# Nanobody mutations against a bacterial DUF937 domain-containing protein

Target, a bacterial DUF937 domain-containing protein: MDWMQIIKIGAEYIQNNDDESTTGIDVENITQALQGVLGGEGGSIDITSLIAKAQSGGLMEIVSSWIGSGENAPIDPDTVTQLVSNDKVQQLAQQLGISQESAKKALADALPAVVDQATNEDPSLAEQLLSQVGGLQGAMDMIKKLF

Starting nanobody (VHH): QVQLQESGGGLVQAGGSLRLSCAASGNTFSINVMGWYRQAPGKERELVASIWRLGTTYYADSVKGRFTISRDNAKNTVYLQMNSLKPEDTAVYYCAAFEFRYEGGRYILLPNGHYWGQGTQVTVSS

Predicted starting complex, target first:
């Protein structure tokens, strides 16, 4: 599975959300804009940045829910800015011609699916994220979600 | 290397009980947790219960109150007491063991630090 296919999955969540600003945009345009916001160097998710932001924002439980089987915990649009910098939110809004509030919602809808799919395709990313939960809970999450 | 040997599976009527055993042998120094997974035909494997070296336990919601996991550290053996069995409990049950390193407040799974038994069939007839 290549990274652009994973990003396209996230873009489909945006195109099918309940925001008329984004549901009318061609999915390929959303995919390209989303890649510019979520892609790290080398054309993959920037897992180091995600971990750091989730830790500093106290969001590791939410982010760890996006790994493995089970339902992804939702993240609200205002909280998603703790995982994706405001500069990236503004970049998405500009590229799609939408408000910053619609860009936050788009990221809140897409990010869980992108992380879920990326960690499903690359177990080392899942292990990196789960190892940062810490303590006994982190190890419990590993044996529940990776096996 | 660690080897896991399961025993205790079989056929039982609904409402009955079985006790599974899993003996670990080999270099078990780094094993922090042992547990039981199960897989029914056509379903994903799921963690049923686990027990940590210091005694902390986990149970899947579907078995809470009916199953009890316990450990005899001297024998490196884990037991799963299964009471009030239902047809939905029918599956192959696998013992598993995991090696973690504890560092800086975190558990880190060791490379290739997971071990599995061959599985034992549990069949619950109605």
């Amino acid at each position: 599975m290549d990274w652009m296919q994973i990003i396209k999955i996230g873009a489909e969540y945006i195109q099918n959300n309940d925001d008329e600003s984004t549901t009318g945009i061609d999915v390929e345009n959303i995919t390209q804009a989303l890649q510019g916001v979520l892609g790290g160097e080398g054309g993959s998710i920037d897992i180091t940045s995600l971990i750091a932001k989730a830790q500093s924002g106290g969001l590791m439980e939410i982010v760890s829910s996006w790994i493995g089987s089970g339902e992804n915990a939702p993240i609200d649009p205002d909280t998603v800015t703790q995982l994706v910098s405001n500069d990236k939110v503004q970049q998405l809004a500009q590229q799609l011609g939408i408000s910053q509030e619609s860009a936050k919602k788009a990221l809140a809808d897409a990010l869980p699916a992108v992380v879920d799919q990326a960690t499903n395709e690359d177990p080392s990313l899942a292990e990196q994220l789960l190892s940062q939960v810490g303590g006994l809970q982190g190890a419990m999450d590993m044996i529940k979600k990776l096996f | 290397q660690v080897q896991l040997q399961e025993s205790g599976g079989g056929l039982v009527q609904a409402g009955g009980s079985l006790r599974l055993s899993c003996a670990a042998s080999g270099n078990t120094f780094s094993i922090n947790v042992m547990g039981w997974y199960r897989q029914a035909p056509g379903k994903e494997r799921e963690l049923v219960a686990s027990i940590w070296r210091l005694g902390t336990t986990y149970y899947a919601d579907s078995v809470k109150g009916r199953f009890t996991i316990s450990r005899d550290n001297a024998k490196n053996t884990v037991y799963l007491q299964m009471n009030s069995l239902k047809p939905e409990d029918t599956a192959v049950y696998y013992c598993a063991a995991f090696e973690f390193r504890y560092e800086g407040g975190r558990y880190i799974l060791l490379p290739n630090g997971h071990y599995w038994g061959q599985g034992t069939q549990v069949t619950v007839s109605s």

The modelled site comprised the target's helical residues Ser64 and Ser65, the loop from Ile67 to Ala73, and the largely helical stretch from Pro123 to Phe147. Residues are numbered sequentially along each chain, without an antibody numbering scheme. All structures, and all verdicts on whether binding rose, fell or held, came from computation rather than measurement. Every mutation was made in the nanobody, on the current lead.

Round 1. Arg53Leu + Tyr58Gln + Gly104Arg changed CDR2 and CDR3 of the starting design, which had no reliable pose from which to read contacts. Predicted binding improved, and the variant became the current lead. Leu53 lay against target Pro123 and made a backbone hydrogen bond to Glu127. Gln58 packed against target Met140 and hydrogen-bonded to its backbone, while Arg104 paired backbone to backbone with target Ile67 and Ser69. This round could not apportion the credit.

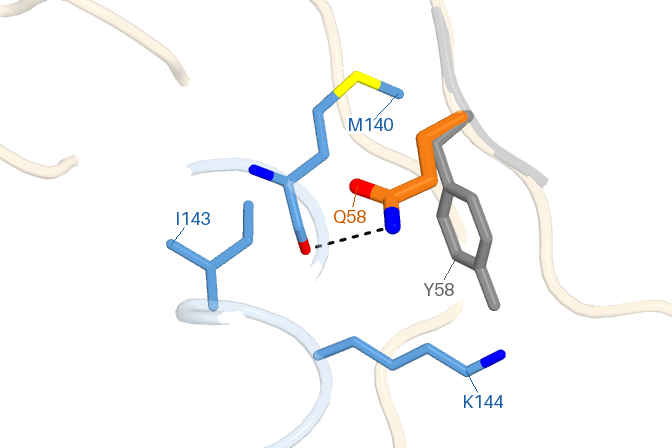
Tyr58Gln near target Met140, Ile143 and Lys144, with the designs superimposed and, as in all close-ups, the old side chain gray, the new one orange and target residues blue. In every panel, a dashed line is a polar contact in that particular model; the description keeps to bonds found in a majority of the models.

Round 2. Arg106Lys + Leu109Asp replaced CDR3 residues that grazed target Leu130 and target Met142 and Leu146, respectively. Binding was expected to decrease relative to the current lead, and no pose could be trusted. A carboxylate beside those nonpolar side chains was a plausible cost, although the two mutations were not separated.

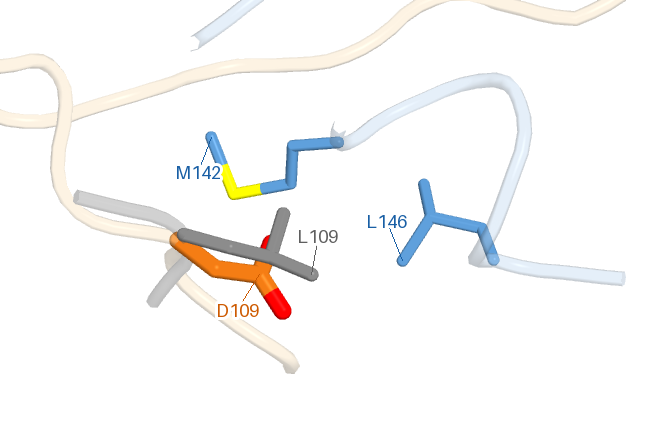
Leu109Asp beside target Met142 and Leu146.

Round 3. Asn32His + Leu109Tyr altered a CDR1 residue that brushed target Glu127, along with the leucine near target Met142 and Leu146. Introducing the pair lowered predicted binding and left the pose uncertain. Either ring may have been awkward to fit, but such faint original contacts explained little.

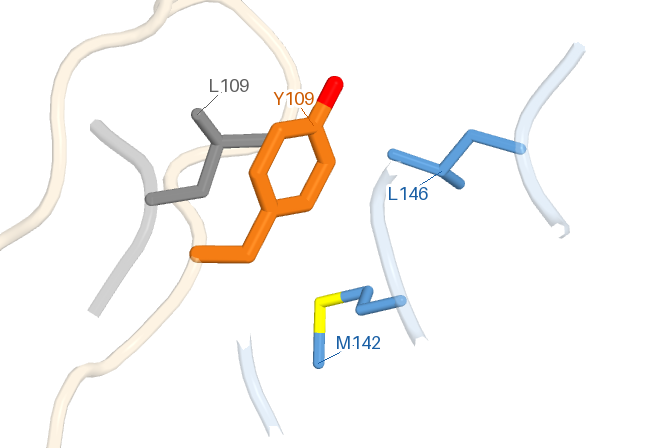
Leu109Tyr beside target Met142 and Leu146.

Round 4. Gln58Tyr restored the starting residue in place of the glutamine that packed and hydrogen-bonded at target Met140. Modelled binding was impaired, with no dependable pose. This reversion showed that Tyr58Gln had contributed in round 1, perhaps because a flexible side chain fitted beside Met140 more easily than a rigid ring.

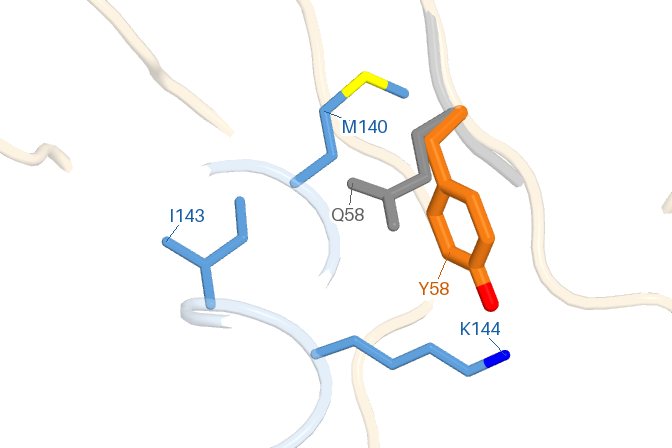
Gln58Tyr near target Met140, Ile143 and Lys144, with the designs superimposed.

Round 5. Tyr107Asn shortened a CDR3 residue that rested on target Leu130, Gly135, Leu136 and Ala139. Binding was expected to fall below the current lead's, and the pose became unreliable. A small polar amide probably could not cover this nonpolar patch as the ring had.

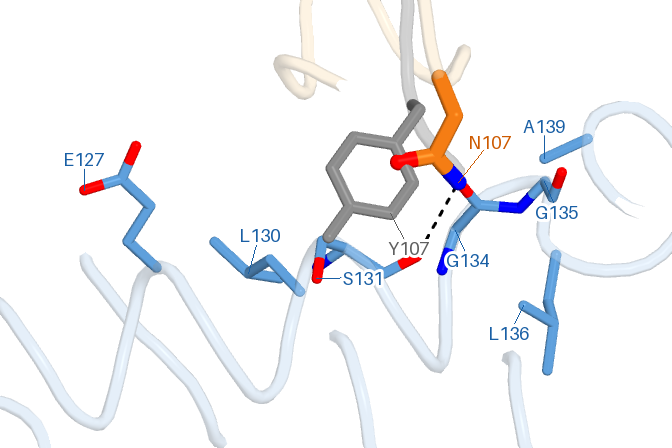
Tyr107Asn among target Leu130, Gly135, Leu136 and Ala139.

Round 6. Phe100Tyr added a hydroxyl to the CDR3 ring lying against target Ala139, Met142 and Ile143. The mutation lowered predicted binding, and the nanobody could no longer be placed with confidence. The surface likely disfavored polar groups, since burying a hydroxyl without a partner costs its hydrogen bonds to water.

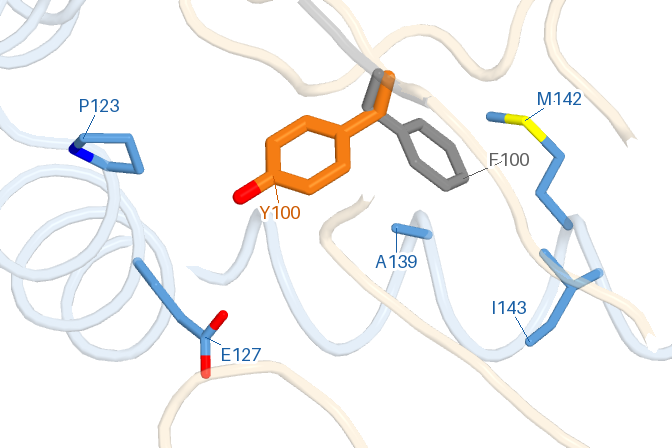
Phe100Tyr near target Ala139, Met142 and Ile143, with the designs superimposed.

Round 7. Leu53Tyr + Glu103Val changed the leucine on target Pro123 and Glu127, and a CDR3 glutamate that skimmed target Ile67, Ser69 and Gly70. Computed binding was impaired, and no clear pose emerged. Tyrosine may have crowded Pro123, or valine may have suited the polar loop poorly; neither was tested alone.

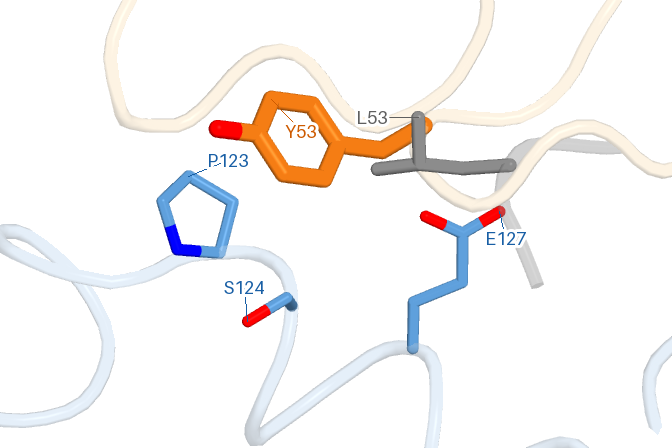
Leu53Tyr near target Pro123, Ser124 and Glu127.

Round 8. Glu103His changed only that glutamate at the edge of target Ile67, Ser69 and Gly70. Binding was expected to decrease against the current lead, again without a trustworthy pose. The glutamate's sparse contacts did not account for the loss.

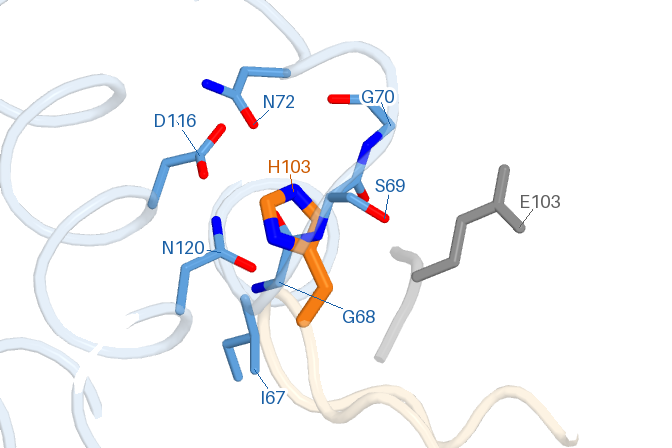
Glu103His beside the target loop from Ile67 to Gly70, with the designs superimposed.

Round 9. Gln58Met + Arg104Tyr + Tyr107Arg replaced the residues on target Met140, on the Ile67 and Ser69 backbone, and on the patch around Leu136, respectively. Introducing them lowered predicted binding sharply and left no credible pose. Placing a charge on the nonpolar patch was one likely cause, but three contact points had changed together.

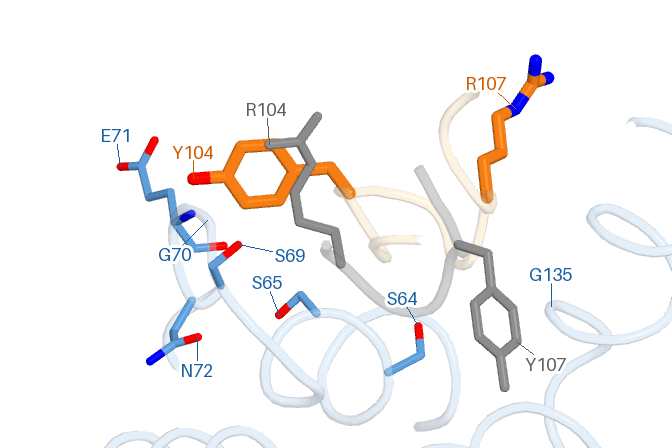
Arg104Tyr + Tyr107Arg near target Ser65, Ser69, Glu71 and Gly135, with the designs superimposed.

Round 10. Val33Ile + Leu54Ala enlarged a CDR1 residue that hardly reached target Ile143 and trimmed a CDR2 residue lying on target Ser124, Glu127 and Gln128. Predicted binding improved greatly, making this the current lead. Ile33 now packed on Ile143, and Ala54 gave up Gln128 while keeping its backbone hydrogen bond to Glu127. Target Glu127 also gained packing from Trp52 and hydrogen bonds from the Gly55 and Thr56 backbones, although some contacts lapsed, including the backbone pairing of Tyr102 with target Ser69. Longer reach at 33, closer seating of CDR2, or both could have explained the gain.

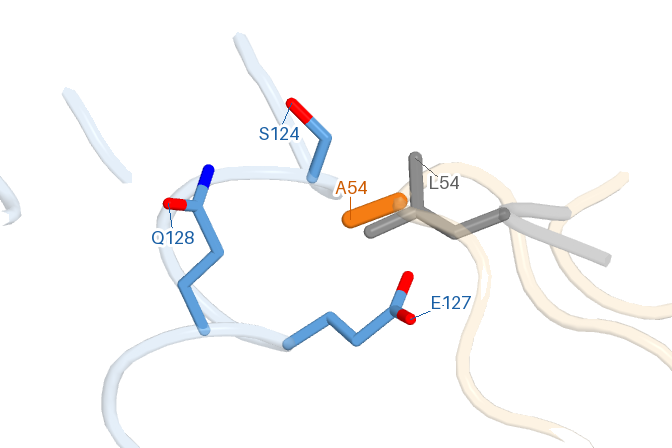
Leu54Ala against target Ser124, Glu127 and Gln128.

Round 11. Phe100Glu + Arg104Ser + Tyr107Glu replaced the rings on target Ala139, Met142 and Ile143 and on target Leu130, Leu136 and Ala139, plus an arginine now only brushing target Ser69 and Gly70. Binding was expected to decrease relative to the current lead. Glu100 held no stable contact, while Glu107 lost Leu130 but bonded to the Gly135 backbone. Ser104 made backbone bonds with Ile67, Ser69 and Glu71, showing that these did not require arginine. The added hydrogen bonds apparently could not repay the exchange of aromatic packing for charges.

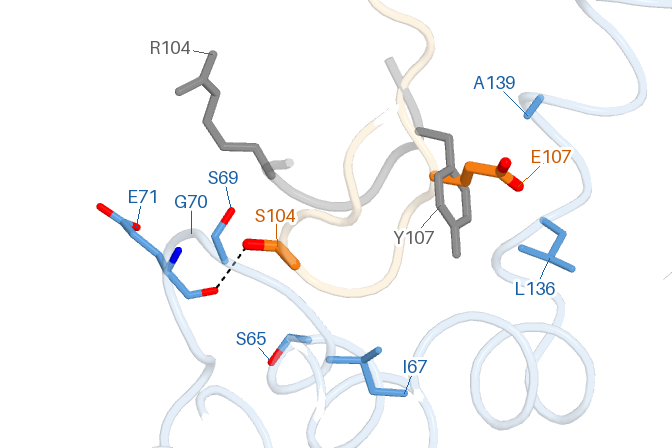
Tyr107Glu + Arg104Ser near target Ile67, Ser69, Glu71, Leu136 and Ala139.

Round 12. Tyr102Arg replaced a CDR3 ring that packed on target Ile67 and Leu130. The mutation lowered predicted binding. Arg102 kept Ile67, exchanged Leu130 for Ala126 and bonded to Ser69 through its backbone, while Arg104 regained its bonds to the target loop. Losing Leu130 and bringing a charge into nonpolar surroundings may have outweighed those gains.

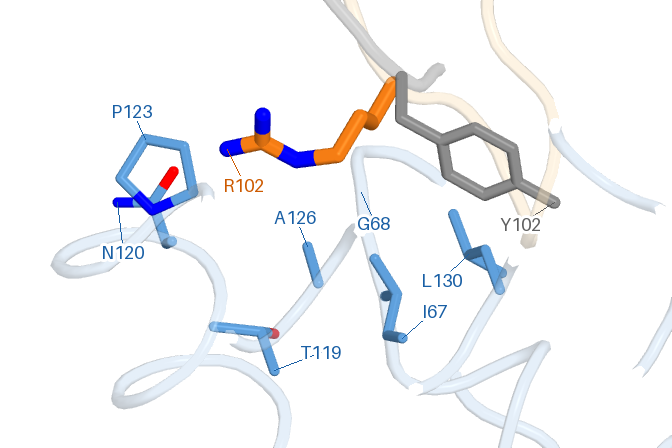
Tyr102Arg among target Ile67, Ala126 and Leu130.

Round 13. Phe98Lys + Tyr102Phe changed the CDR3 ring on target Ile143 and Leu146 and removed the hydroxyl from the ring on target Ile67 and Leu130. Modelled binding was severely impaired, and no reliable pose remained. Lysine against a hydrophobic surface was the likelier cause, though neither mutation was isolated.

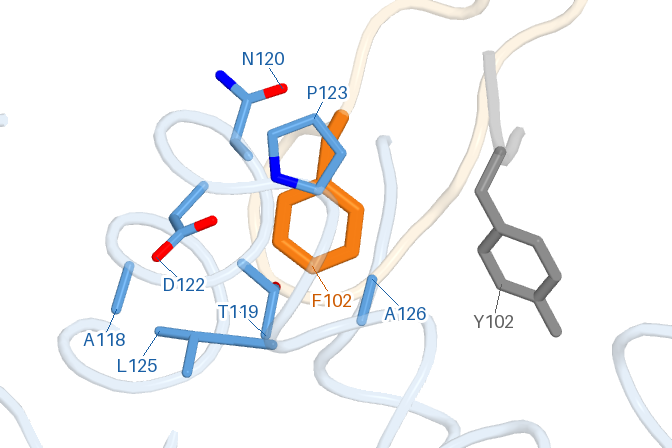
Tyr102Phe near target Thr119, Pro123 and Ala126, with the designs superimposed.

Round 14. Ile33Ala + Gln58Ile + Tyr102Met altered the residues on target Ile143, on Met140, and on Ile67 and Leu130, respectively. Binding was expected to stay about level with the current lead, which was retained. Ala33 lost steady contact, and Ile58 packed on target Leu136 instead of Met140. Met102 kept both of the tyrosine's partners, added Gly68 and made backbone bonds to Ser69. Gains at 102 may have offset losses elsewhere.

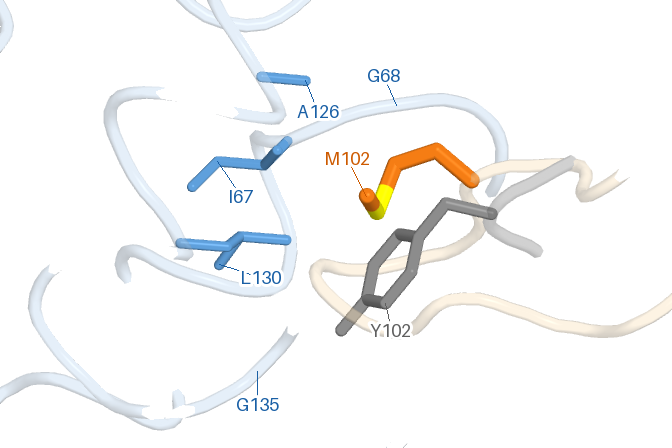
Tyr102Met among target Ile67, Gly68 and Leu130.

Round 15. Tyr102Leu put a branched aliphatic residue in place of the ring on target Ile67 and Leu130. Introducing it raised predicted binding, and the variant became the current lead. Leu102 packed on Gly68 and Leu130 and bonded to Ser69 through its backbone. Arg104 paired with target Ile67 and Ser69 and leaned on Ser65, while a few contacts elsewhere lapsed. Arginine at 102 had allowed similar backbone bonds, so leucine's advantage probably lay in combining them with uncharged packing on Leu130.

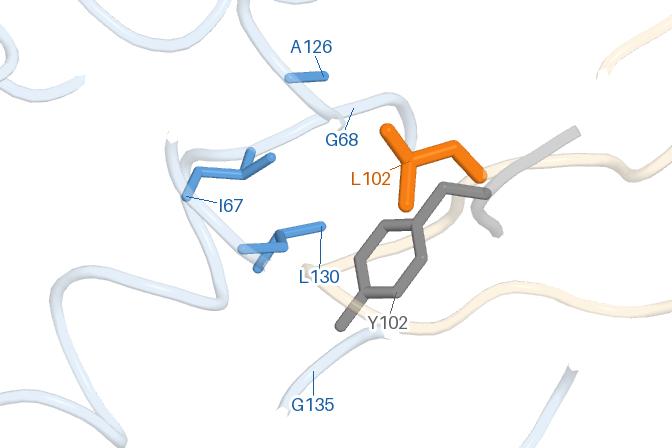
Tyr102Leu among target Ile67, Gly68 and Leu130.

Round 16. Gly105Tyr added a side chain where CDR3 paired backbone to backbone with target Ser64 and Ile67. Predicted binding was impaired. Tyr105 packed on Ser64, Ser65 and Leu130, but the glycine's hydrogen bonds disappeared, as did those from Leu102 to target Ser69. Glycine's small size and flexibility had probably let the two backbones meet.

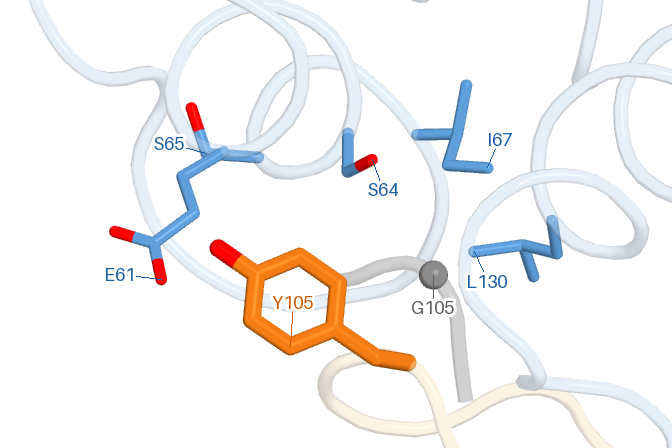
Gly105Tyr near target Ser64, Ser65, Ile67 and Leu130.

Round 17. Leu53Thr + Glu103Thr replaced the leucine on target Pro123 and Ser124 and the glutamate skirting the target's Ser69 loop. Binding was expected to remain roughly level, and the current lead stood. Thr53 lost the packing but kept the backbone bond to target Glu127, while Thr103 hydrogen-bonded to Ser69. The effects may have cancelled, or both may have been small.

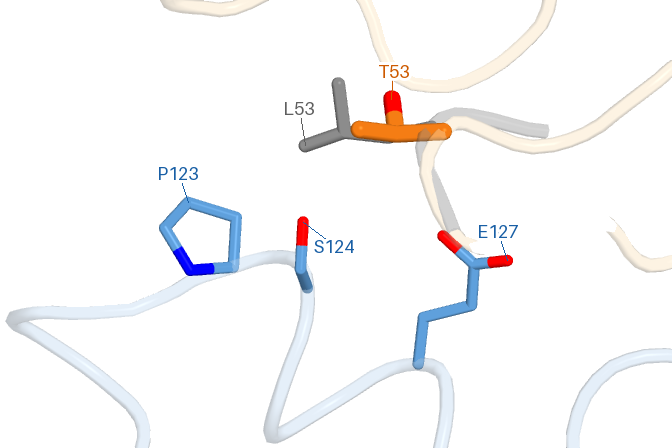
Leu53Thr near target Pro123, Ser124 and Glu127.

Round 18. Ser50Tyr + Trp52Phe + Thr56Ile changed three CDR2 residues. The serine grazed target Ile143, the tryptophan spanned Glu127, Leu136, Ala139 and Met140, and the threonine touched Leu136. Together the mutations lowered predicted binding. Tyr50 reached Met140 and Ile56 stayed on Leu136, but Phe52 lost Ala139. Despite some new CDR3 packing, Gln58 and framework Tyr37 lost their hydrogen bonds to the target backbone, and Leu47 left target Lys144. Redistributing the bulk may have shifted how this face sat on the helix.

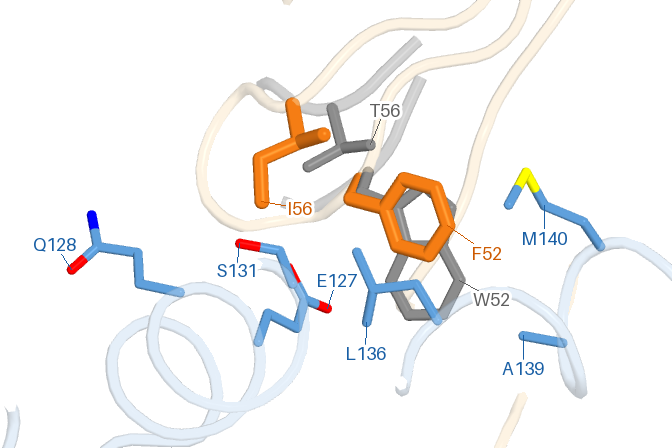
Trp52Phe + Thr56Ile near target Glu127, Leu136, Ala139 and Met140.

The best design was the round 15 lead, carrying Val33Ile + Arg53Leu + Leu54Ala + Tyr58Gln + Tyr102Leu + Gly104Arg. Its modelled interface was confident, and its predicted binding was far better than the starting design's.

Final nanobody: QVQLQESGGGLVQAGGSLRLSCAASGNTFSINIMGWYRQAPGKERELVASIWLAGTTQYADSVKGRFTISRDNAKNTVYLQMNSLKPEDTAVYYCAAFEFRLERGRYILLPNGHYWGQGTQVTVSS

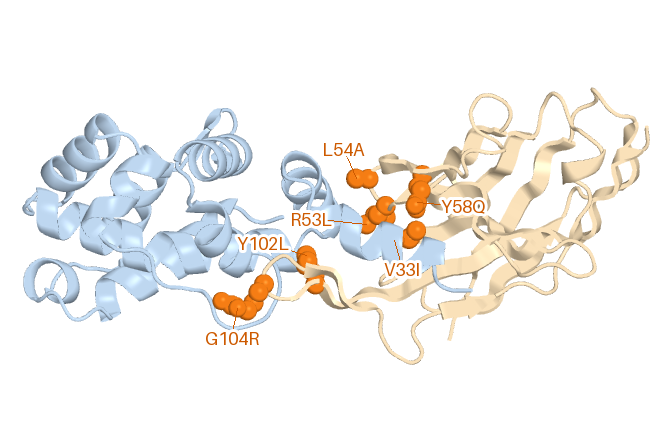
The final complex, with the target pale blue, the nanobody pale orange and the side chains that differ from the start as orange spheres.

The predictions favored nonpolar cover for the target's surface from Leu130 to Phe147. The nanobody supplied it with aromatic Trp52, Phe98, Phe100 and Tyr107, and with aliphatic Ile33 on target Ile143 and Leu109 on target Met142. Framework Tyr37, Arg45 and Trp116, which were never varied, covered target Phe147.

Around that surface, the predictions favored close backbone contact. Leucine at 102 packed on target Leu130, and glycine at 105 suited the pairing of CDR3 with target Ser64, Ile67 and Ser69. In CDR2, the backbones of Leu53 and the small Ala54 held target Glu127, although threonine at 53 was tolerated alongside Thr103. Glutamine at 58 suited target Met140 better than tyrosine did.

The models argued against even an added hydroxyl at 100, a small polar residue at 107, arginine at 102, histidine at 103 and a bulky ring at 105. Charges at 98, 100, 107 and 109 also appeared only in designs with poorer predicted binding, though always alongside other mutations. Extra hydrogen bonds did not appear to make up for lost hydrophobic packing.